The binder, a nanobody, covers a glutamate-rich helix on a bacterial MazF family transcriptional regulator, along with the C-terminal tail that follows it and a neighbouring loop. All structures here are modelled, and the effect of each swap on binding is computed rather than measured.

Target sequence: MKRGELYRVYNGSKNDPKKYRVFVIVSRQILIDSKFSTVTCAPVYSNYDSISTQVQIGIEEGLKHKSSIHCDELISIPKTLLTNYIGILSEEKLFELKEALTIALEIEY

Starting nanobody: QLQLVESGGGLVQAGGSMRLSCAASRNIRKLRMGWHRQAPGKQRELVAKIFYELTYYADSVKGRFTISRDNTKNTVYLQMNSLKVEDTAVYYCAAYDFATELDYWGQGTQVTVSS

Here is the predicted structure of the unmutated complex.
């Protein structure tokens, strides 16, 4: 399990029992490798709102269609739910992810 | 509203080194800065980019080129080592302002690597 890996997480409901959502792990690697039970993730959606906090991804990351990582919607997910590996971000997409997170959280040096 | 002026290009022998500079007309601290290049008959391609302490390099230049910046001088650099003939191109400085979502480009500087 590494920062920038994509996972499919089941999120079924009464109206859509096979529904799932793709997440990208964004936590620091030392937390991922620890016994801590959760990691911070960003969801992947099919839409792109043309804002700097969204990273465009697709087939190269193991997805079926063009999608984007939505860094304004960070969530904690139990590591035990991250069992369906899809792919990993390229070095260039990791750069873009770091940009998007910096902007989304208003981090300044 | 941002002006970028590249300098440092010229003729160099293969295996040599060269440093490009890009002077910006205002503070660059919060900007994504980068270098792109365009060889004759080819599309412009990303070479390197920098945002705060984050850097990215195209595979073709990784290990040979280093991007850096000096925020006090509003200047971005590209150190090019172990130059190859295929590095011959016009090199462009670029900036992206996340606050305005605007791109800015310099006019380019020619780099020619002779064998």
């Amino acid at each position: 399990m590494k920062r920038g890996e994509l996972y499919r997480v089941y999120n079924g409901s009464k109206n859509d029992p096979k529904k799932y959502r793709v997440f990208v792990i964004v936590s620091r690697q030392i937390l991922i490798d620890s016994k801590f039970s959760t990691v911070t993730c960003a969801p992947v959606y099919s839409n792109y709102d043309s804002i700097s906090t969204q990273v465009q991804i697709g087939i190269e990351e193991g997805l079926k269609h063009k999608s984007s990582i939505h860094c304004d919607e960070l969530i904690s997910i139990p590591k035990t739910l991250l069992t369906n590996y899809i792919g990993i971000l390229s070095e260039e997409k990791l750069f873009e992810l770091k940009e998007a997170l910096t902007i989304a959280l208003e981090i300044e040096y | 509203q941002l002006q970028l002026v590249e300098s440092g290009g010229g003729l160099v022998q293969a295996g040599g080194s060269m440093r490009l500079s890009c002077a910006a007309s205002r503070n660059i601290r919060k900007l994504r800065m980068g270098w792109h290049r365009q060889a004759p008959g080819k599309q412009r391609e990303l070479v390197a980019k920098i945002f705060y302490e984050l850097t990215y390099y195209a595979d073709s230049v990784k290990g040979r080129f280093t991007i850096s910046r000096d925020n006090t001088k509003n200047t971005v650099y590209l150190q090019m080592n172990s130059l190859k003939v295929e590095d011959t191109a016009v090199y462009y400085c670029a900036a992206y302002d996340f606050a305005t979502e605007l791109d800015y480009w310099g006019q380019g500087t020619q780099v020619t690597v002779s064998s």

Numbering is sequential along each chain, not an antibody scheme. The covered part of the target's helix runs from Glu91 to Ile103, the tail ends in Glu108 and Tyr109, and the loop carries Ile51 and Ser52. Each variant is built on the current lead, initially the starting nanobody, and compared with it.

## Variant 1: K49R/F98H

All told, the K49R/F98H variant is predicted to bind the target more weakly. In the lead, Lys49 of CDR2 forms a salt bridge with target Glu92 and lies against Phe95, while Phe98 of CDR3 rests on target Ser52, Glu99 and Ile103. The variant cannot be placed reliably, so its contacts are unknown. Either the bulkier cation or the more polar ring could be responsible.

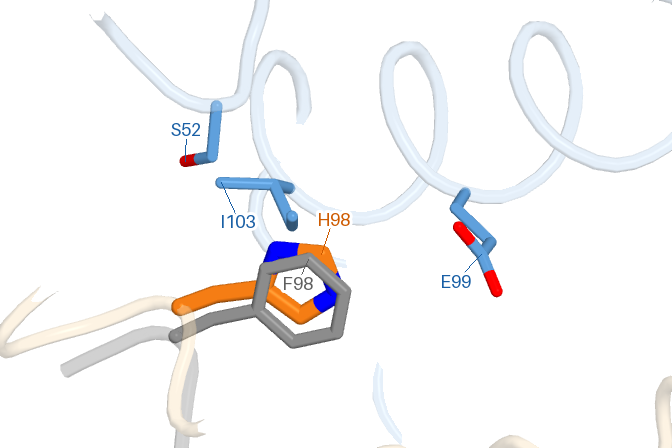
F98H beside target Ser52, Glu99 and Ile103, with the old side chain gray, the new one orange and target residues blue. Each close-up shows one of several predicted models, with close polar atoms joined by dashes; the discussion ignores those that don't recur across predictions.

## Variant 2: R29L/F98V

Once R29L/F98V is introduced, the modelled interaction weakens sharply. Arg29 of CDR1 lies against target Tyr109 and hydrogen-bonds to its backbone, a bond that a leucine side chain cannot make. Valine at 98 has much less reach than phenylalanine. Both losses are plausible, but there is no dependable structure to check them against.

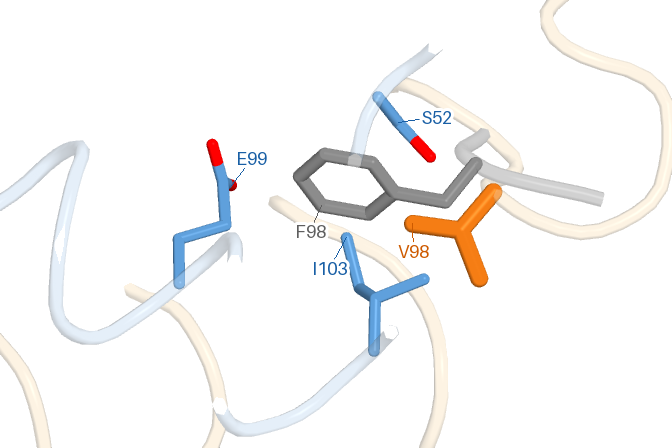
F98V with target Ser52, Glu99 and Ile103.

## Variant 3: R32N

The binding outlook for R32N is likely strongly negative. Arg32 of CDR1 pairs with target Glu99, midway along the helix. Asparagine is shorter and neutral, so losing that salt bridge is the natural explanation, although the variant's position on the target is uncertain.

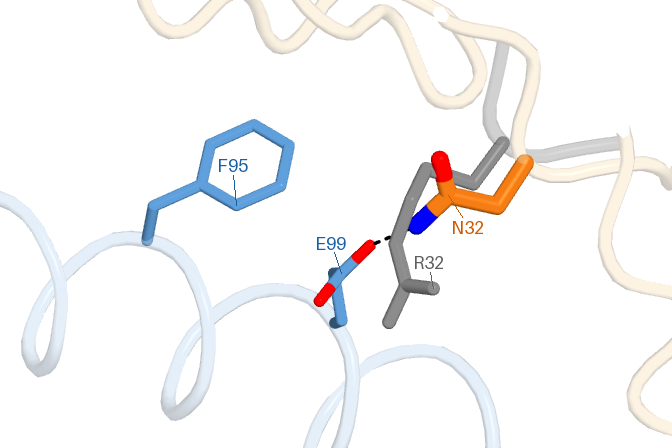
R32N near target Phe95 and Glu99.

## Variant 4: Y52W/Y56H

Consider Y52W/Y56H, which is expected to worsen binding. These CDR2 tyrosines sit at opposite ends of the site: Tyr52 against target Thr102 and Tyr109, and Tyr56 against Glu91, Glu92 and Phe95. Tryptophan adds bulk at one end and histidine offers less nonpolar surface at the other. The new contacts are unresolved, and neither swap can be singled out.

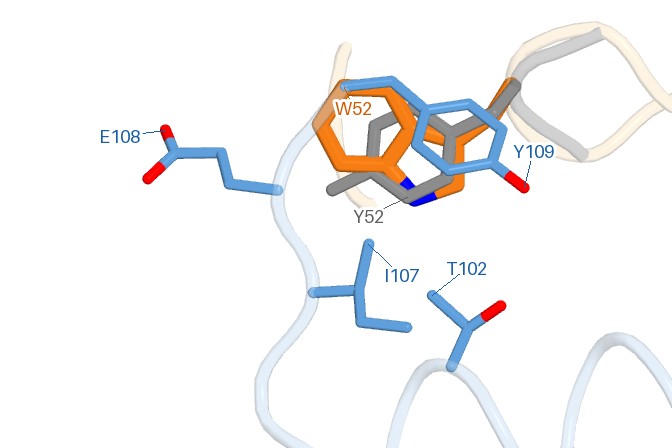
Y52W among target Thr102, Ile107, Glu108 and Tyr109.

## Variant 5: F51L/Y56K

With F51L/Y56K, the nanobody is predicted to be a far poorer binder than the current lead. Phe51 of CDR2 covers target Glu99 and Thr102, and Tyr56 covers the start of the helical patch. Lysine might seem suited to the glutamates there, but no reliable binding mode emerges. Any added attraction probably fails to repay the loss of two aromatic rings.

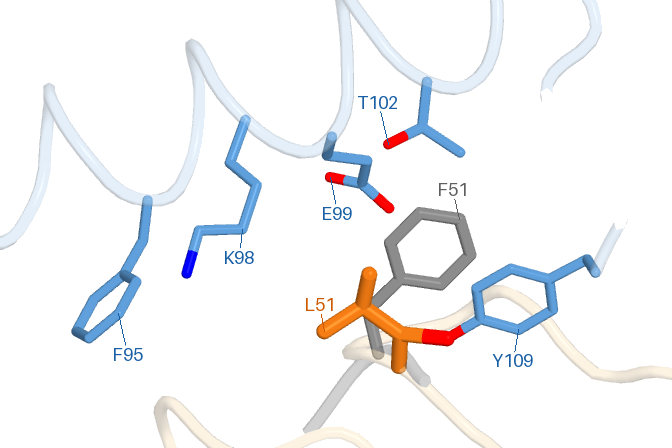
F51L with target Phe95, Lys98, Glu99, Thr102 and Tyr109.

## Variant 6: Y52I/Y56F

All told, the Y52I/Y56F variant is computed to bind more strongly, and it becomes the current lead. Phe56 keeps the contacts with target Glu91, Glu92 and Phe95, suggesting that the hydroxyl is dispensable. Ile52 still meets target Tyr109 but no longer reaches Thr102.

Elsewhere, binder Lys49 gains a salt bridge to target Glu96, binder Asp59 is no longer close to the like-charged Glu91, and binder Glu53 leaves Tyr109. Better electrostatics may contribute, though the credit belongs to the two swaps jointly.

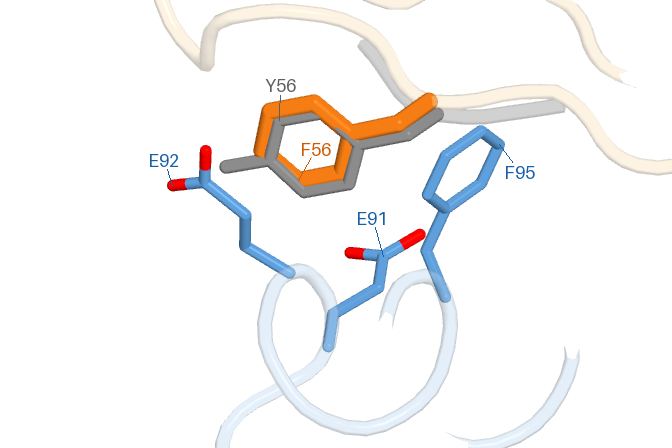
Y56F against target Glu91, Glu92 and Phe95.

## Variant 7: I52Y/E53V

Once I52Y/E53V is introduced, the predicted interaction strengthens, and both swaps carry forward alongside Phe56. The restored Tyr52 spans target Thr102, Glu108 and Tyr109. Next to it, Val53 leans on Tyr109, where the glutamate had no lasting contact.

Fuller coverage of the tail, with one less negative charge near it, may outweigh the costs. Binder Arg29 stops resting against Tyr109, Lys49 loses its bridge to target Glu96, and Asp59 is again near target Glu91.

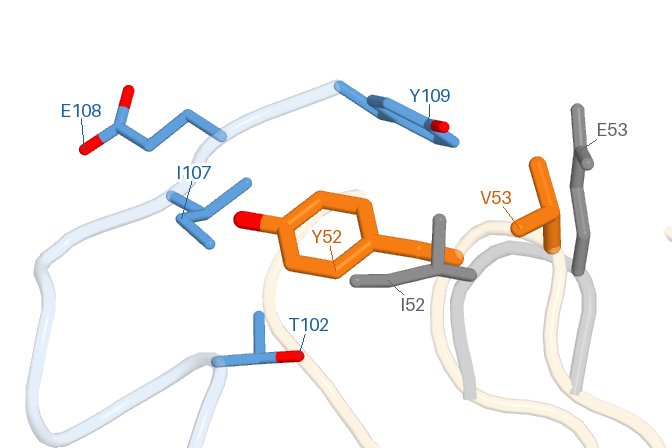
I52Y/E53V beside target Thr102, Ile107, Glu108 and Tyr109.

## Variant 8: R29I/V53E

For R29I/V53E, the computed binding outlook is strongly negative. Both positions face target Tyr109 in the lead. Isoleucine cannot reproduce the arginine's hydrogen bond to its backbone, and glutamate returns a negative charge to the vicinity of the acidic tail. These are inferences, since the variant settles into no trustworthy arrangement.

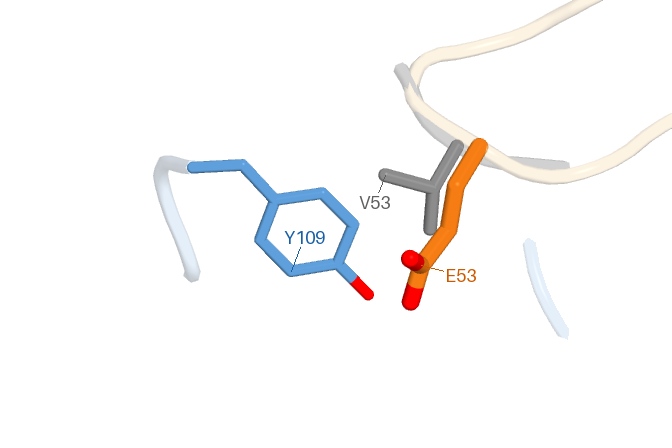
V53E next to target Tyr109.

## Variant 9: Y96H

Consider Y96H, which is predicted to improve binding and joins the current lead. Tyr96 of CDR3 only grazes target Ser52, whereas His96 hydrogen-bonds to it. Binder Glu101 also gains hydrogen bonds to the side chain and backbone of that serine. The smaller, polar ring appears to let CDR3 fit the loop more closely, and here the gain belongs to a single swap.

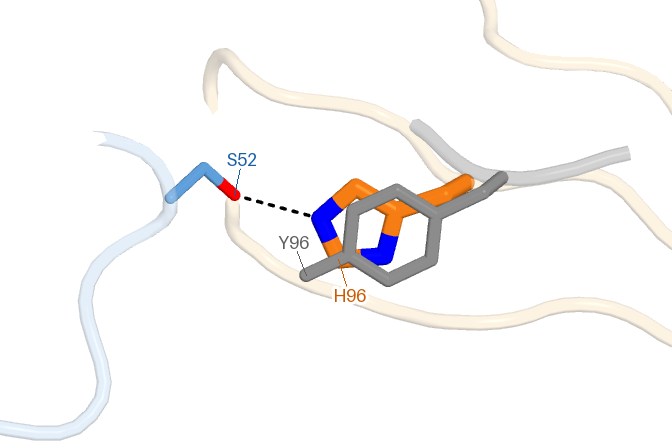
Y96H next to target Ser52.

## Variant 10: R32Y/F51H

R32Y/F51H is expected to give a far poorer binder than the current lead. In the lead, Arg32 and Phe51 converge on target Glu99, with the ring also covering Thr102 and Ile103. Tyrosine cannot supply the salt bridge, and histidine is probably too polar for this patch. The model gives no firm placement for either new side chain.

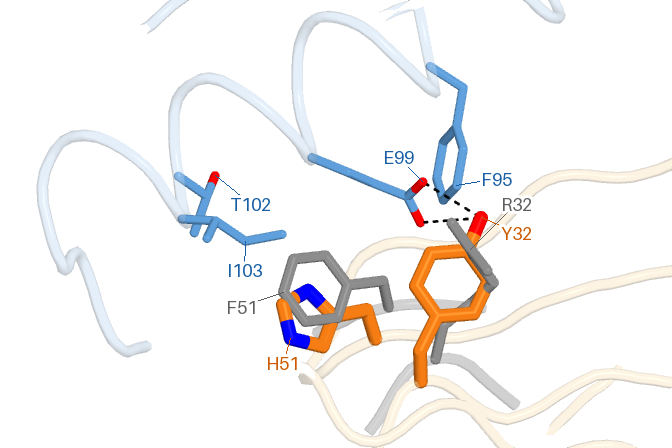
R32Y/F51H with target Phe95, Glu99, Thr102 and Ile103.

## Variant 11: R29A/Y52F

All told, the R29A/Y52F variant binds more weakly in the prediction. Phe52 retains the tyrosine's contacts with target Thr102, Glu108 and Tyr109. Ala29 loses the hydrogen bond to the Tyr109 backbone and finds no stable partner. That points toward position 29, although a cost from removing the hydroxyl at 52 cannot be excluded.

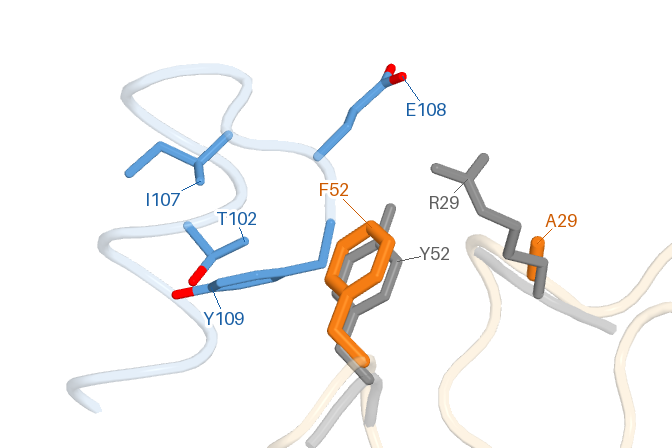
R29A/Y52F near target Thr102, Ile107, Glu108 and Tyr109.

## Variant 12: K49Y

Once K49Y is introduced, the computed interaction weakens greatly. In the current lead, Lys49 bridges both Glu92 and Glu96 of the target while lying along Phe95. Tyrosine keeps only the Phe95 contact, and binder Phe98 also comes away from target Glu99. Nonpolar contact alone seems a poor substitute for a positive charge between two glutamates.

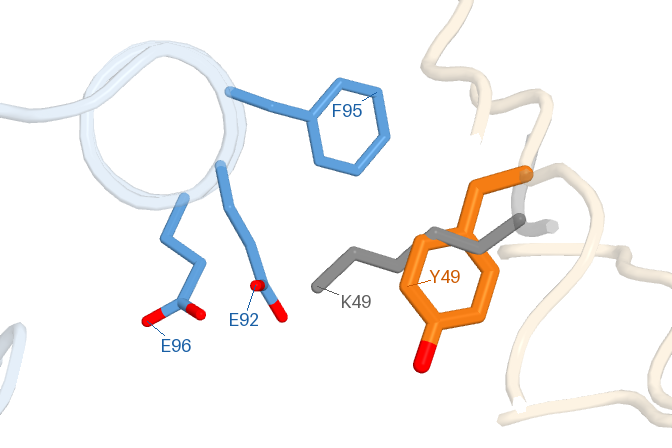
K49Y among target Glu92, Phe95 and Glu96.

## Variant 13: F56A/E101N

The predicted outlook for F56A/E101N is much weaker binding. Ala56 still touches target Phe95 but falls short of Glu91 and Glu92. In CDR3, Glu101 lies against target Ile51 and Ser52 and hydrogen-bonds to the serine, while the shorter Asn101 merely brushes Ser50. The helix and the loop both lose contact, and their shares of the penalty cannot be separated.

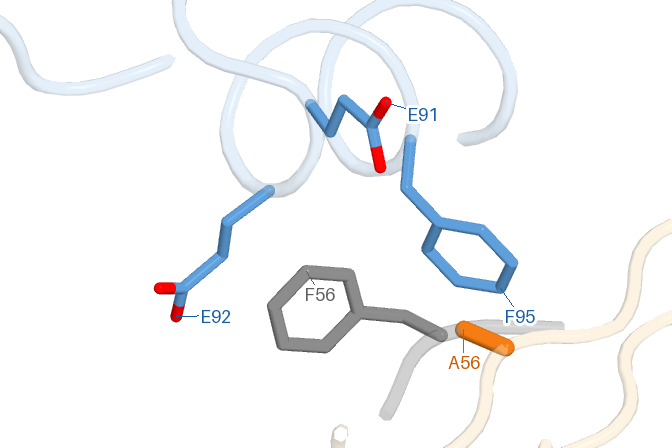
F56A with target Glu91, Glu92 and Phe95.

## Variant 14: R32N/K49Y

Consider R32N/K49Y, which is expected to worsen binding severely. It removes the positive charges that pair with target Glu99, Glu92 and Glu96. The complex cannot be modelled with confidence, but the result agrees with the large penalty each swap carries alone.

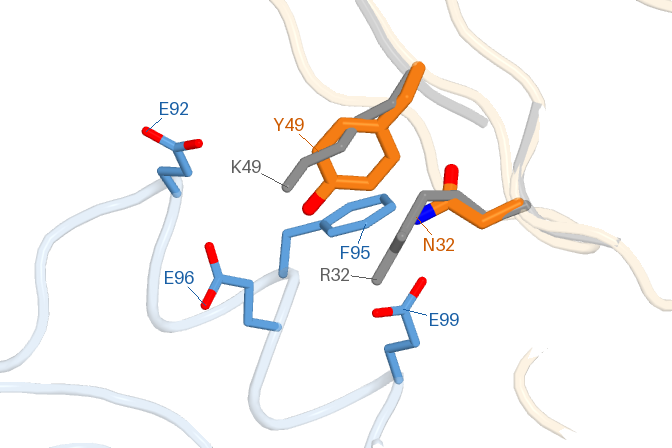
R32N/K49Y laid onto the earlier design's pose, with target Glu92, Phe95, Glu96 and Glu99.

## Variant 15: R32K

With R32K, the nanobody is modelled as a far poorer binder than the current lead. Lys32 still forms a salt bridge with target Glu99 and also lies against it, while binder Phe98 loses its contact with that glutamate. These modest changes do not fully explain so large a drop. Arginine's flat, branched guanidinium group may provide a geometry that charge alone cannot.

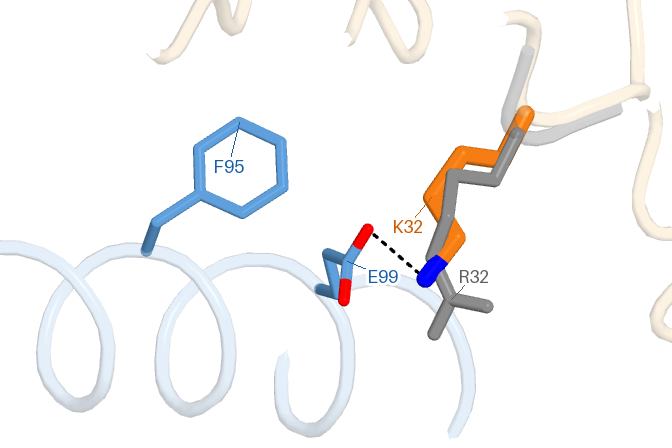
R32K beside target Phe95 and Glu99.

## Variant 16: Y52W/F56A

All told, the Y52W/F56A variant is predicted to bind much more weakly. Trp52 keeps target Thr102 and Tyr109 but loses Glu108, and Ala56 retains only Phe95. Binder Lys30 and Phe51 gain contact with target Tyr109, including a backbone hydrogen bond from Lys30. These additions at the tail apparently do not offset the losses, though neither swap is tested alone.

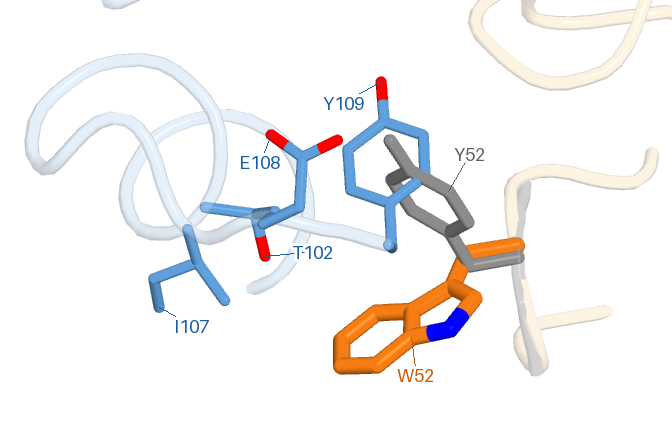
Y52W with target Thr102, Ile107, Glu108 and Tyr109.

## The final lead

Variant 9 ranks highest overall. It differs from the start by E53V/Y56F/Y96H and is predicted to bind far better, with moderate confidence in the modelled interface.

Final sequence: QLQLVESGGGLVQAGGSMRLSCAASRNIRKLRMGWHRQAPGKQRELVAKIFYVLTFYADSVKGRFTISRDNTKNTVYLQMNSLKVEDTAVYYCAAHDFATELDYWGQGTQVTVSS

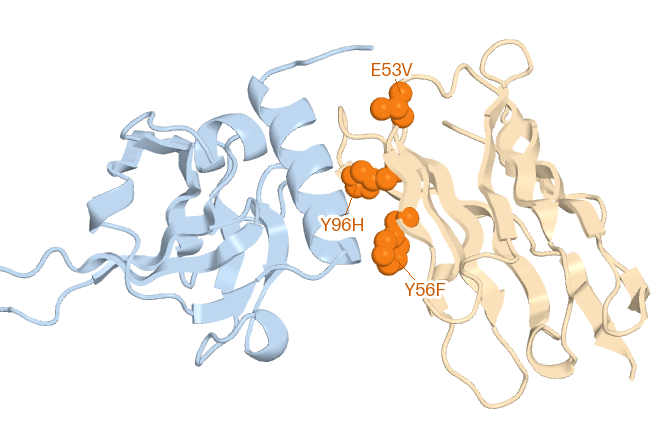
The whole final complex, with the target pale blue, the binder pale orange and the side chains that differ from the start as orange spheres.

## What this target wants

Along the acidic helix, the predictions favor specific positive side chains: binder Arg32 against target Glu99, and Lys49 between Glu92 and Glu96. Single swaps support both, and even lysine does not stand in for Arg32. Binder Lys30 and Lys62 add salt bridges to target Glu108 and Glu91, and Leu54 meets Phe95 and Lys98, but these positions are untested.

The favored designs also cover the helix with aromatic rings: binder Phe56 around target Phe95, and Phe51 and Phe98 around Glu99 and Ile103. At the tail they carry Tyr52 and a hydrogen-bonding Arg29, with valine preferred to glutamate at 53, although Val53 shows no steady contact in the final model. The evidence for these positions comes from paired swaps and is less direct. At target Ser52, the predictions favor hydrogen-bonding partners, supplied by binder His96 and Glu101.

The changes to avoid, on these predictions, are neutralizing the binder's Arg29, Arg32 or Lys49, replacing its helix-facing rings with smaller or more polar side chains, and placing a negative charge beside the target's tail.